User: I have a nanobody and its target, a DUF2922 domain-containing protein from Marinilactibacillus.

Target: MSTTLELRFKTGEGKSKTLGISQPVMGLDSEVVEAAMQKVVDQNMFEKEGVNLFESIKGARYVTRTVDELFETE

Starting nanobody: QVQLVESGGGLVQAGGSLRLSCAASERTFGTSIIGWFRQAPGKEREFVAAIYWDDGETDYADSVKGRFTISRDNNKNTISLQMNSLKPEDTAVYYCAALYFVLSAGKLYTPDHWGQGTQVTVSS

Co-folded model of the target and the binder:
């Protein structure tokens, strides 16, 4: 079982960009996460060829993967 | 704060290769993206390449696609930029930078400034 916190942004061209944080702190307040994401937007460090990679906030989510193995030979 | 130190620059003839390194002063837990940027004399700093720490995906400026490769070395906690088929227009000071997402106590940590970089000079 693994969980990633996905920080989802829109680029300056309207495409999606996602930053994944592994082993995140669980139960984070949405306002806290949004404030942190806004800091990334405001810093504007990652501009590729005139297009910001982190122009605006799209959303944030926890994504958990689990594997229930039905069989394995050996 | 985490400090990033660039190394590996030098003088090389066109068509040659160089490998740049970016070392972190401490663990990069929470880091989601590390990138290379460059600034030629009289020009603005421009994006070169980035690697997403979690899944290893990469992104490149069109001008370097197929020639440059960004990679990470999990054993040494470093990011490398392999630059092949170098051209005079690749001459610049190269910088690394990162977004550090340490969510301890609900805060993200990001670098405040650029370092001195490493000079790459490609002669014709």
């Amino acid at each position: 079982m693994s969980t990633t916190l996905e920080l989802r942004f829109k680029t300056g061209e309207g495409k999606s960009k996602t930053l994944g944080i592994s082993q995140p702190v669980m139960g984070l307040d949405s306002e806290v996460v949004e404030a942190a994401m806004q800091k990334v937007v405001d810093q504007n460090m990652f501009e590729k060829e005139g297009v910001n990679l982190f122009e605006s906030i799209k959303g944030a989510r926890y994504v958990t993967r689990t594997v229930d193995e039905l069989f394995e030979t050996e | 704060q985490v400090q990033l130190v660039e190394s590996g620059g030098g003088l090389v003839q066109a068509g040659g290769s160089l490998r740049l390194s970016c070392a972190a002063s401490e663990r990069t837990f929470g880091t989601s993206i590390i990138g290379w940027f460059r600034q030629a004399p009289g020009k603005e700093r421009e994006f070169v390449a980035a690697i997403y720490w979690d899944d290893g995906e990469t992104d490149y400026a069109d001008s370097v696609k197929g020639r440059f490769t960004i990679s990470r070395d999990n054993n040494k906690n470093t990011i490398s930029l392999q630059m092949n088929s170098l051209k005079p227009e690749d001459t610049a000071v190269y910088y690394c930078a990162a977004l550090y997402f340490v969510l301890s106590a609900g805060k993200l940590y990001t670098p405040d400034h650029w370092g001195q970089g490493t000079q790459v000079t490609v002669s014709s």

How does the nanobody sit?

Expert: Target and binder are modelled together, so every structure and binding outcome here is a prediction, not a measurement. Numbering is sequential along each chain, without an antibody scheme.

The binder's CDR3 lays L99, F101, L103 and L108 over hydrophobic target residues, including strand residues L7 and I21 and helix residues A36 and V40. CDR1 and CDR2 meet the strand bearing K17 and L19, while the framework covers the loop from M45 to E49. Binder D59 forms salt bridges with target K17 and K48.

User: With this as the parent sequence, what does I33M in CDR1 do?

Expert: The modelled interface deteriorates. Binder I33 rests against target L19, F46 and F54, whereas the mutant has no reliable placement. Methionine is also hydrophobic, but may fit this patch less snugly than branched isoleucine.

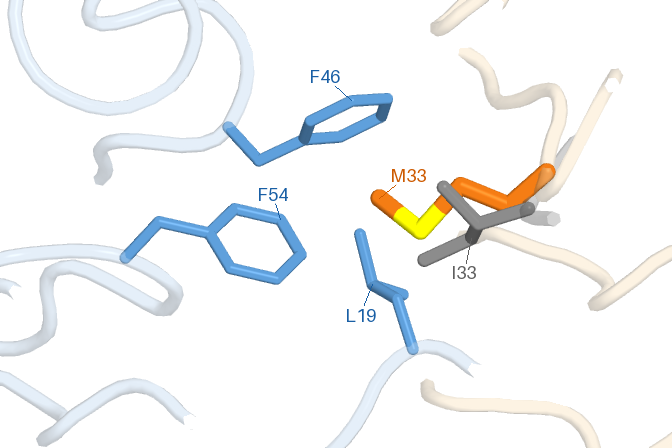
I33M beside target L19, F46 and F54, with the old side chain gray, the new one orange and target residues blue. Only one of the repeated predictions is pictured each time, with dashes for its possible hydrogen bonds; a bond that most other predictions lack is treated as absent in the text.

User: What about S32R, L99M, F101Y and P111D together?

Expert: That mutant scores below the parent sequence. The swaps alter binder S32's hydrogen bond partner role at the target G20 backbone, and the nonpolar contacts of L99, F101 and P111 around target V40, I21 and M45. Polar groups may suit that surface poorly, but the pose is uncertain and no swap is isolated.

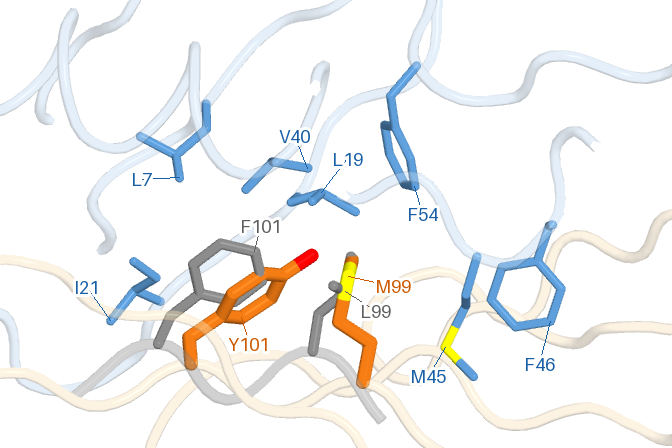
L99M and F101Y among target L7, L19, I21, V40, M45, F46 and F54.

User: And I33G?

Expert: It is expected to be a weaker binder. Glycine removes the side chain that meets target L19, F46 and F54, and no dependable pose emerges. Taken with methionine, this suggests that both bulk and shape matter here.

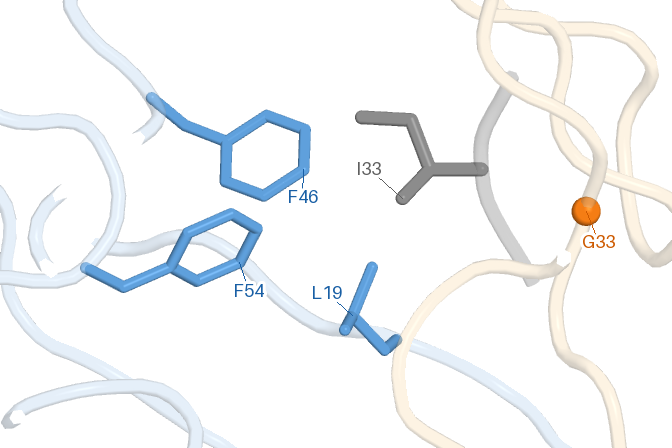
I33G next to target L19, F46 and F54.

User: How does Y52Q with A98V, F101M and T110L fare?

Expert: The modelled interaction gets weaker. In the parent sequence, Y52 and T110 hydrogen-bond to target K17 and Q43, F101 covers L7, I21 and V40, and A98 grazes M45 and F46. The mutant cannot be placed with confidence, so the cause stays open.

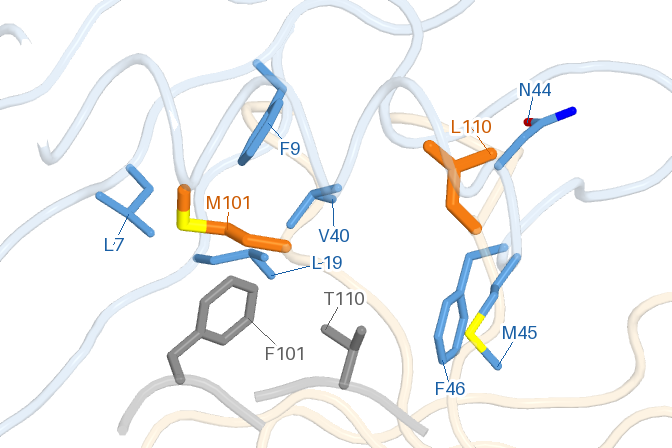
T110L and F101M near target L7, L19, V40 and M45, with the mutant laid onto the earlier pose.

User: What happens with D54Y in CDR2?

Expert: The modelled interface improves. Aspartate hydrogen-bonds to target S22; tyrosine instead bonds to E6 and lies across T4, E6 and G20. Binder L108 also gains contact with target K39. The broader, uncharged ring plausibly suits a surface bearing acidic E6. D54Y joins the parent sequence.

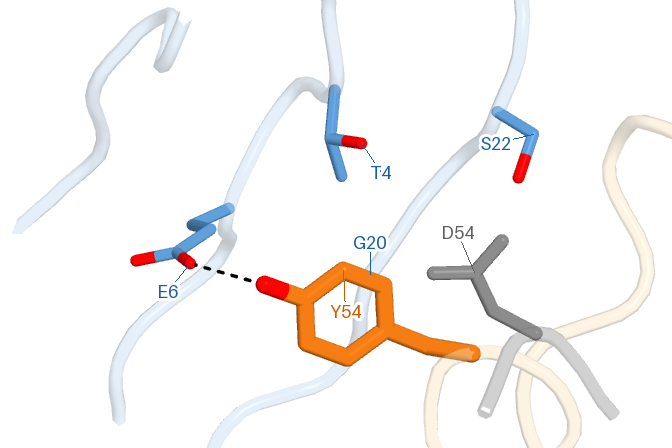
D54Y with target T4, E6, G20 and S22.

User: And T110F in CDR3?

Expert: This scores below the parent sequence. Phenylalanine touches target K39, V40 and Q43, but gives up threonine's hydrogen bond to Q43, and binder L108 loses K39. The added bulk apparently fails to repay those losses.

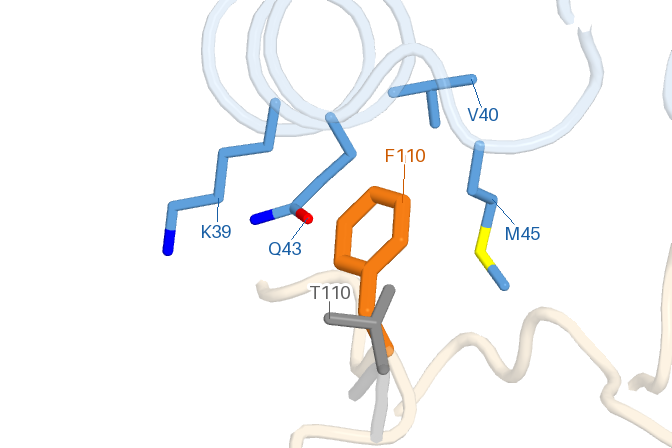
T110F beside target K39, V40, Q43 and M45.

User: What does L103F do?

Expert: The mutant is expected to be a stronger binder. Phenylalanine keeps leucine's contacts with target I21 and L28 and also reaches L5, probably filling this hydrophobic area more fully. Binder T110 loosens from target Q43 and binder K65 nears the like-charged target K48, yet L103F is carried forward.

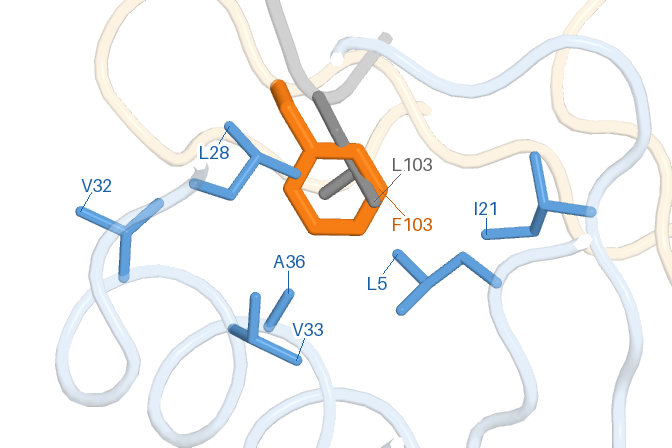
L103F among target L5, I21, L28, V32, V33 and A36.

User: What about T110P?

Expert: The modelled interaction gets weaker. Threonine by now only brushes target Q43, while proline sits against K39 and V40. Those contacts do not explain the decline, though proline's constraint on the backbone might.

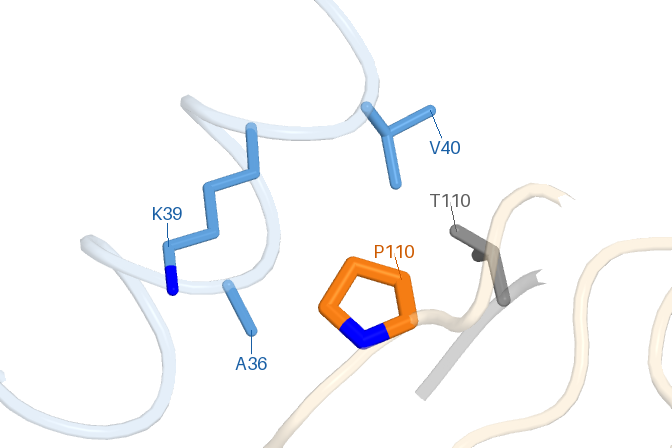
T110P near target A36, K39 and V40, with the old binder laid onto the new pose.

User: And Y52F?

Expert: The modelled interface deteriorates sharply. Binder Y52 lies against target K17, L19 and F54, and removing just its hydroxyl leaves no trustworthy pose. It hydrogen-bonds to K17 in the starting design but not in the current parent sequence, so the contacts offer no clear reason.

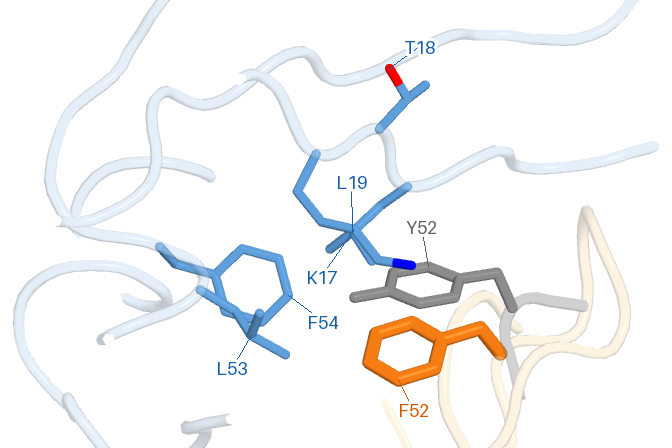
Y52F with target K17, T18, L19, L53 and F54.

User: How about G30H, I33F, G35M and L108M together?

Expert: They score below the parent sequence. Binder H30 skims target I21 to Q23, F33 adds L53, M35 meets F46, and M108 moves from K39 and V40 to L5, L7, V33 and A36. Meanwhile binder F103 loses L5. The larger side chains may compete for space, but none can be singled out.

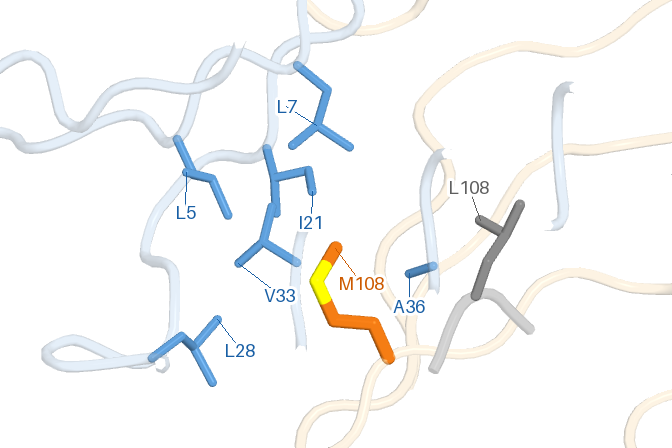
L108M among target L5, L7, I21, L28, V33 and A36, with the old binder laid onto the new pose.

User: What if T110P comes with D112P?

Expert: The modelled interaction gets stronger. Binder P110 meets target K39 and V40, and its backbone hydrogen-bonds to Q43. P112 rests on target M45, where aspartate has no lasting contact, although binder F103 loses L5 and I21. Since T110P alone scores lower, D112P makes the difference in this pairing, perhaps by shaping the loop and offering M45 a nonpolar partner. Both are kept.

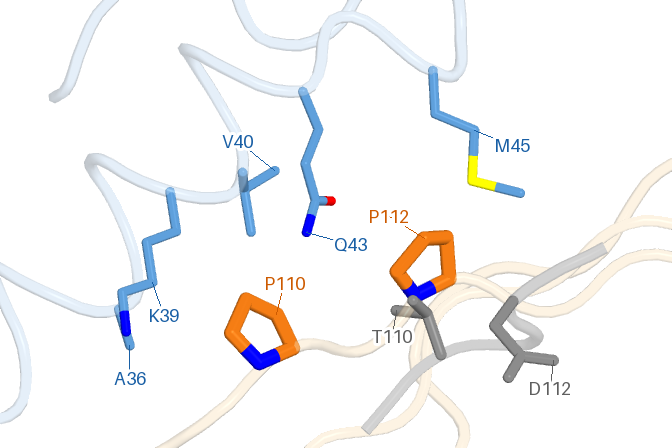
T110P and D112P beside target A36, K39, V40, Q43 and M45, with the old binder laid onto the new pose.

User: What do Y54H and E57W do?

Expert: This mutant is expected to be a much weaker binder. It replaces the tyrosine bonded to target E6 and removes binder E57's salt bridge with target K17. Either could matter, and the resulting pose is too uncertain to tell.

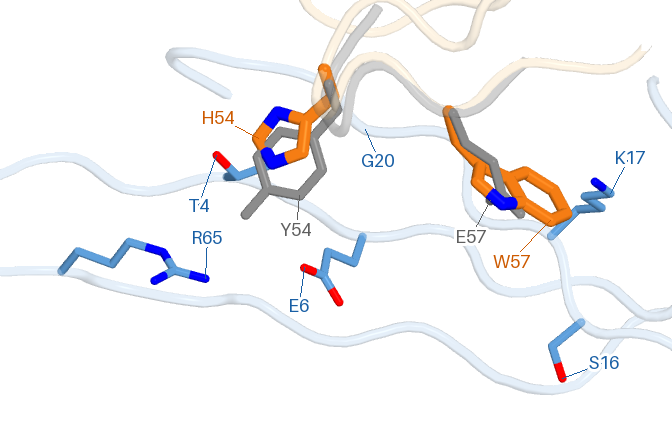
Y54H and E57W near target T4, E6, K17 and G20, with the mutant laid onto the earlier pose.

User: And reverting with Y54D?

Expert: The modelled interface deteriorates. Aspartate touches target G20 and regains its hydrogen bond to S22, but abandons T4 and E6. This agrees with the earlier comparison, and a negative charge near E6 may be part of the cost.

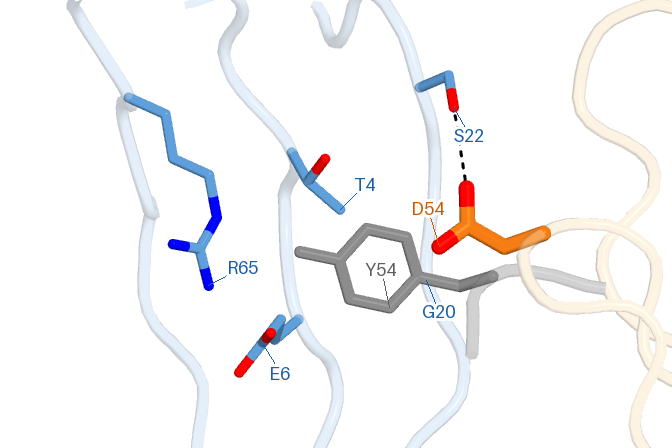
Y54D with target T4, E6, G20, S22 and R65.

User: What about S32M with E57Y?

Expert: It scores far below the parent sequence, with no settled pose. Binder S32 only grazes target L19 and G20, and methionine may crowd that spot. The E57 salt bridge to target K17 is also removed again, making it a suspect, though not an isolated one.

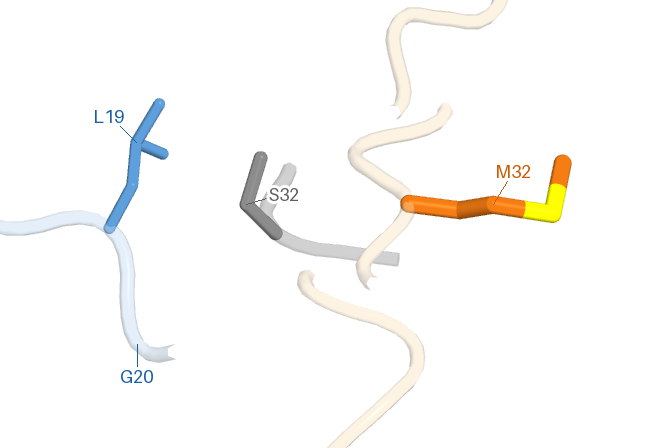
S32M beside target L19 and G20.

User: How does F101L fare?

Expert: The modelled interaction gets much weaker. Phenylalanine spans target L7, L19, I21 and V40, while leucine keeps only L19 and I21. Being hydrophobic seems insufficient here: the ring probably supplies the reach to bridge strands and helix.

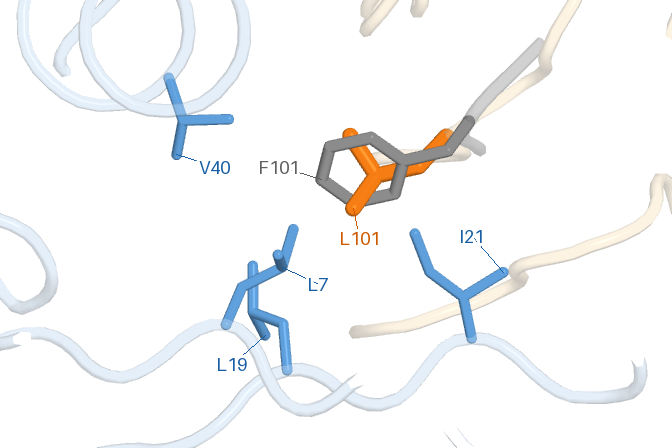
F101L among target L7, L19, I21 and V40.

User: And F29T, Y52L, Y54E and E57Q together?

Expert: The modelled interface deteriorates greatly, and the placement is unreliable. Binder F29 has no stable contact to lose, but both tyrosines on the target's strands go, as does the charge pairing E57 with target K17. Glutamate at 54 could also repel target E6. These effects cannot be separated.

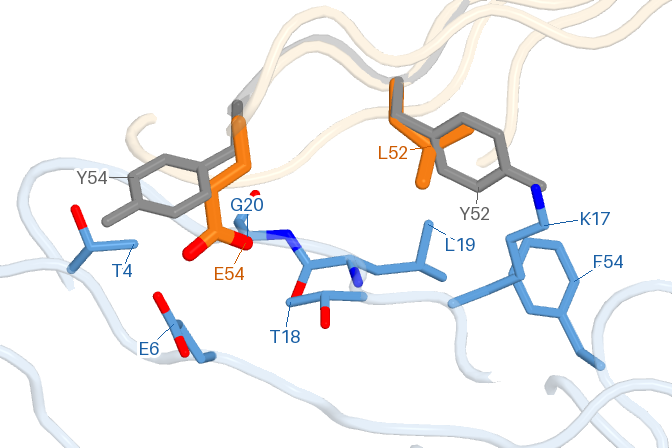
Y54E and Y52L near target T4, E6, K17, L19, G20 and F54, with the mutant laid onto the earlier pose.

User: What about F29H, S32G, Y52I and K107L?

Expert: That mutant scores above the parent sequence. Binder I52 keeps target K17 and L19 but loses F54. H29 newly brushes I21 and S22, while G32 and L107 stay in light contact with L19 and V32 respectively. Binder E57 settles against K17, and P110 gains A36. Credit cannot be assigned, but position 52 evidently can do without a ring or hydroxyl in this setting. All four swaps are carried forward.

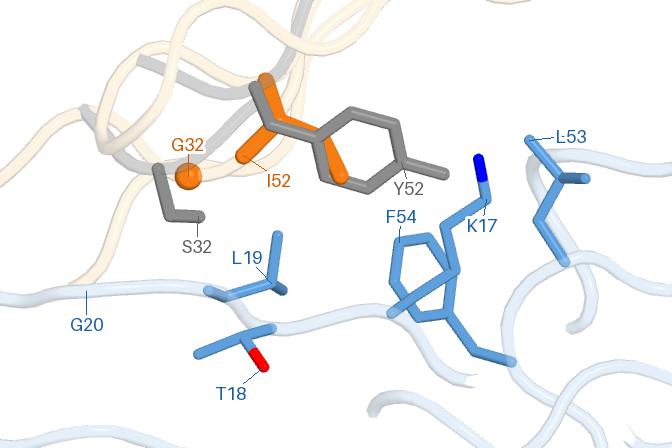
Y52I and S32G with target K17, T18, L19, G20, L53 and F54.

User: And Y54N with P111I?

Expert: The result is expected to be a stronger binder. Asparagine retains only target G20, giving up T4, T18 and the bond to E6, and binder position 111 has no steady contact before or after. Elsewhere, binder F103 gains target L5, I21 and P24, while L99 loses F46, L108 loses I21 and E57 lies less closely on K17. A shift in CDR3 may underlie the gain, but neither swap is isolated. Both are kept.

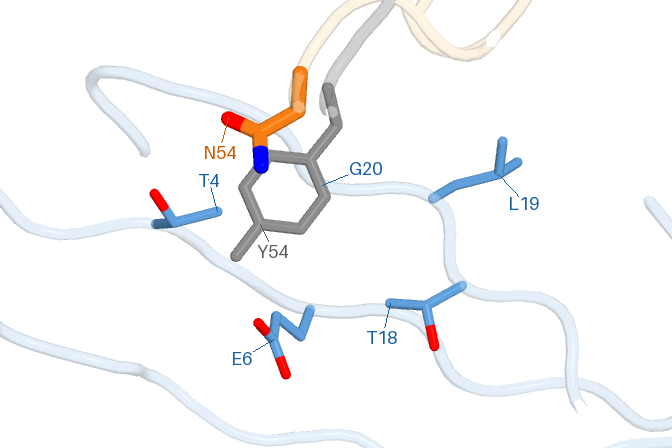
Y54N beside target T4, E6, T18, L19 and G20.

User: Which design is best overall?

Expert: That last mutant, which scores far above the start and has a confidently modelled interface. It carries F29H, S32G, Y52I, D54N, L103F, K107L, T110P, P111I and D112P.

Final nanobody: QVQLVESGGGLVQAGGSLRLSCAASERTHGTGIIGWFRQAPGKEREFVAAIIWNDGETDYADSVKGRFTISRDNNKNTISLQMNSLKPEDTAVYYCAALYFVFSAGLLYPIPHWGQGTQVTVSS

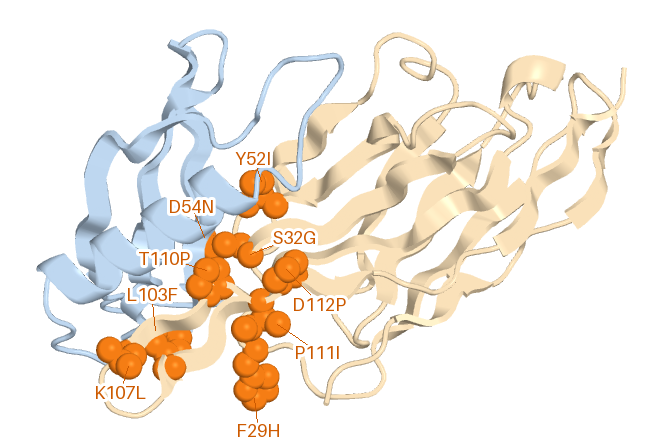
The whole final complex, with the target pale blue, the binder pale orange and side chains that differ from the start as orange spheres.

User: So what does this target want from a binder?

Expert: The predictions favor a well-fitted hydrophobic core. That means phenylalanine at binder 101 to span target L7, L19, I21 and V40, another at 103 toward L5, I21 and L28, and branched isoleucine at 33 against L19, F46 and F54. Binder leucines 99, 107 and 108 line the helix, paired prolines at 110 and 112 meet the stretch from A36 to M45, and framework F37, F47 and W114 cover M45 and F46.

At the edge, the favored designs keep acidic E57 and D59 facing target K17, with D59 also reaching K48. They have a small residue at 32, tyrosine or isoleucine at 52, and uncharged tyrosine or asparagine at 54, though several of these preferences rest on combined swaps.

The predictions argue against shrinking F101, replacing I33, phenylalanine at 52 or 110, aspartate at 54, and proline at 110 without its partner at 112. Extra contacts alone do not ensure a stronger predicted binder.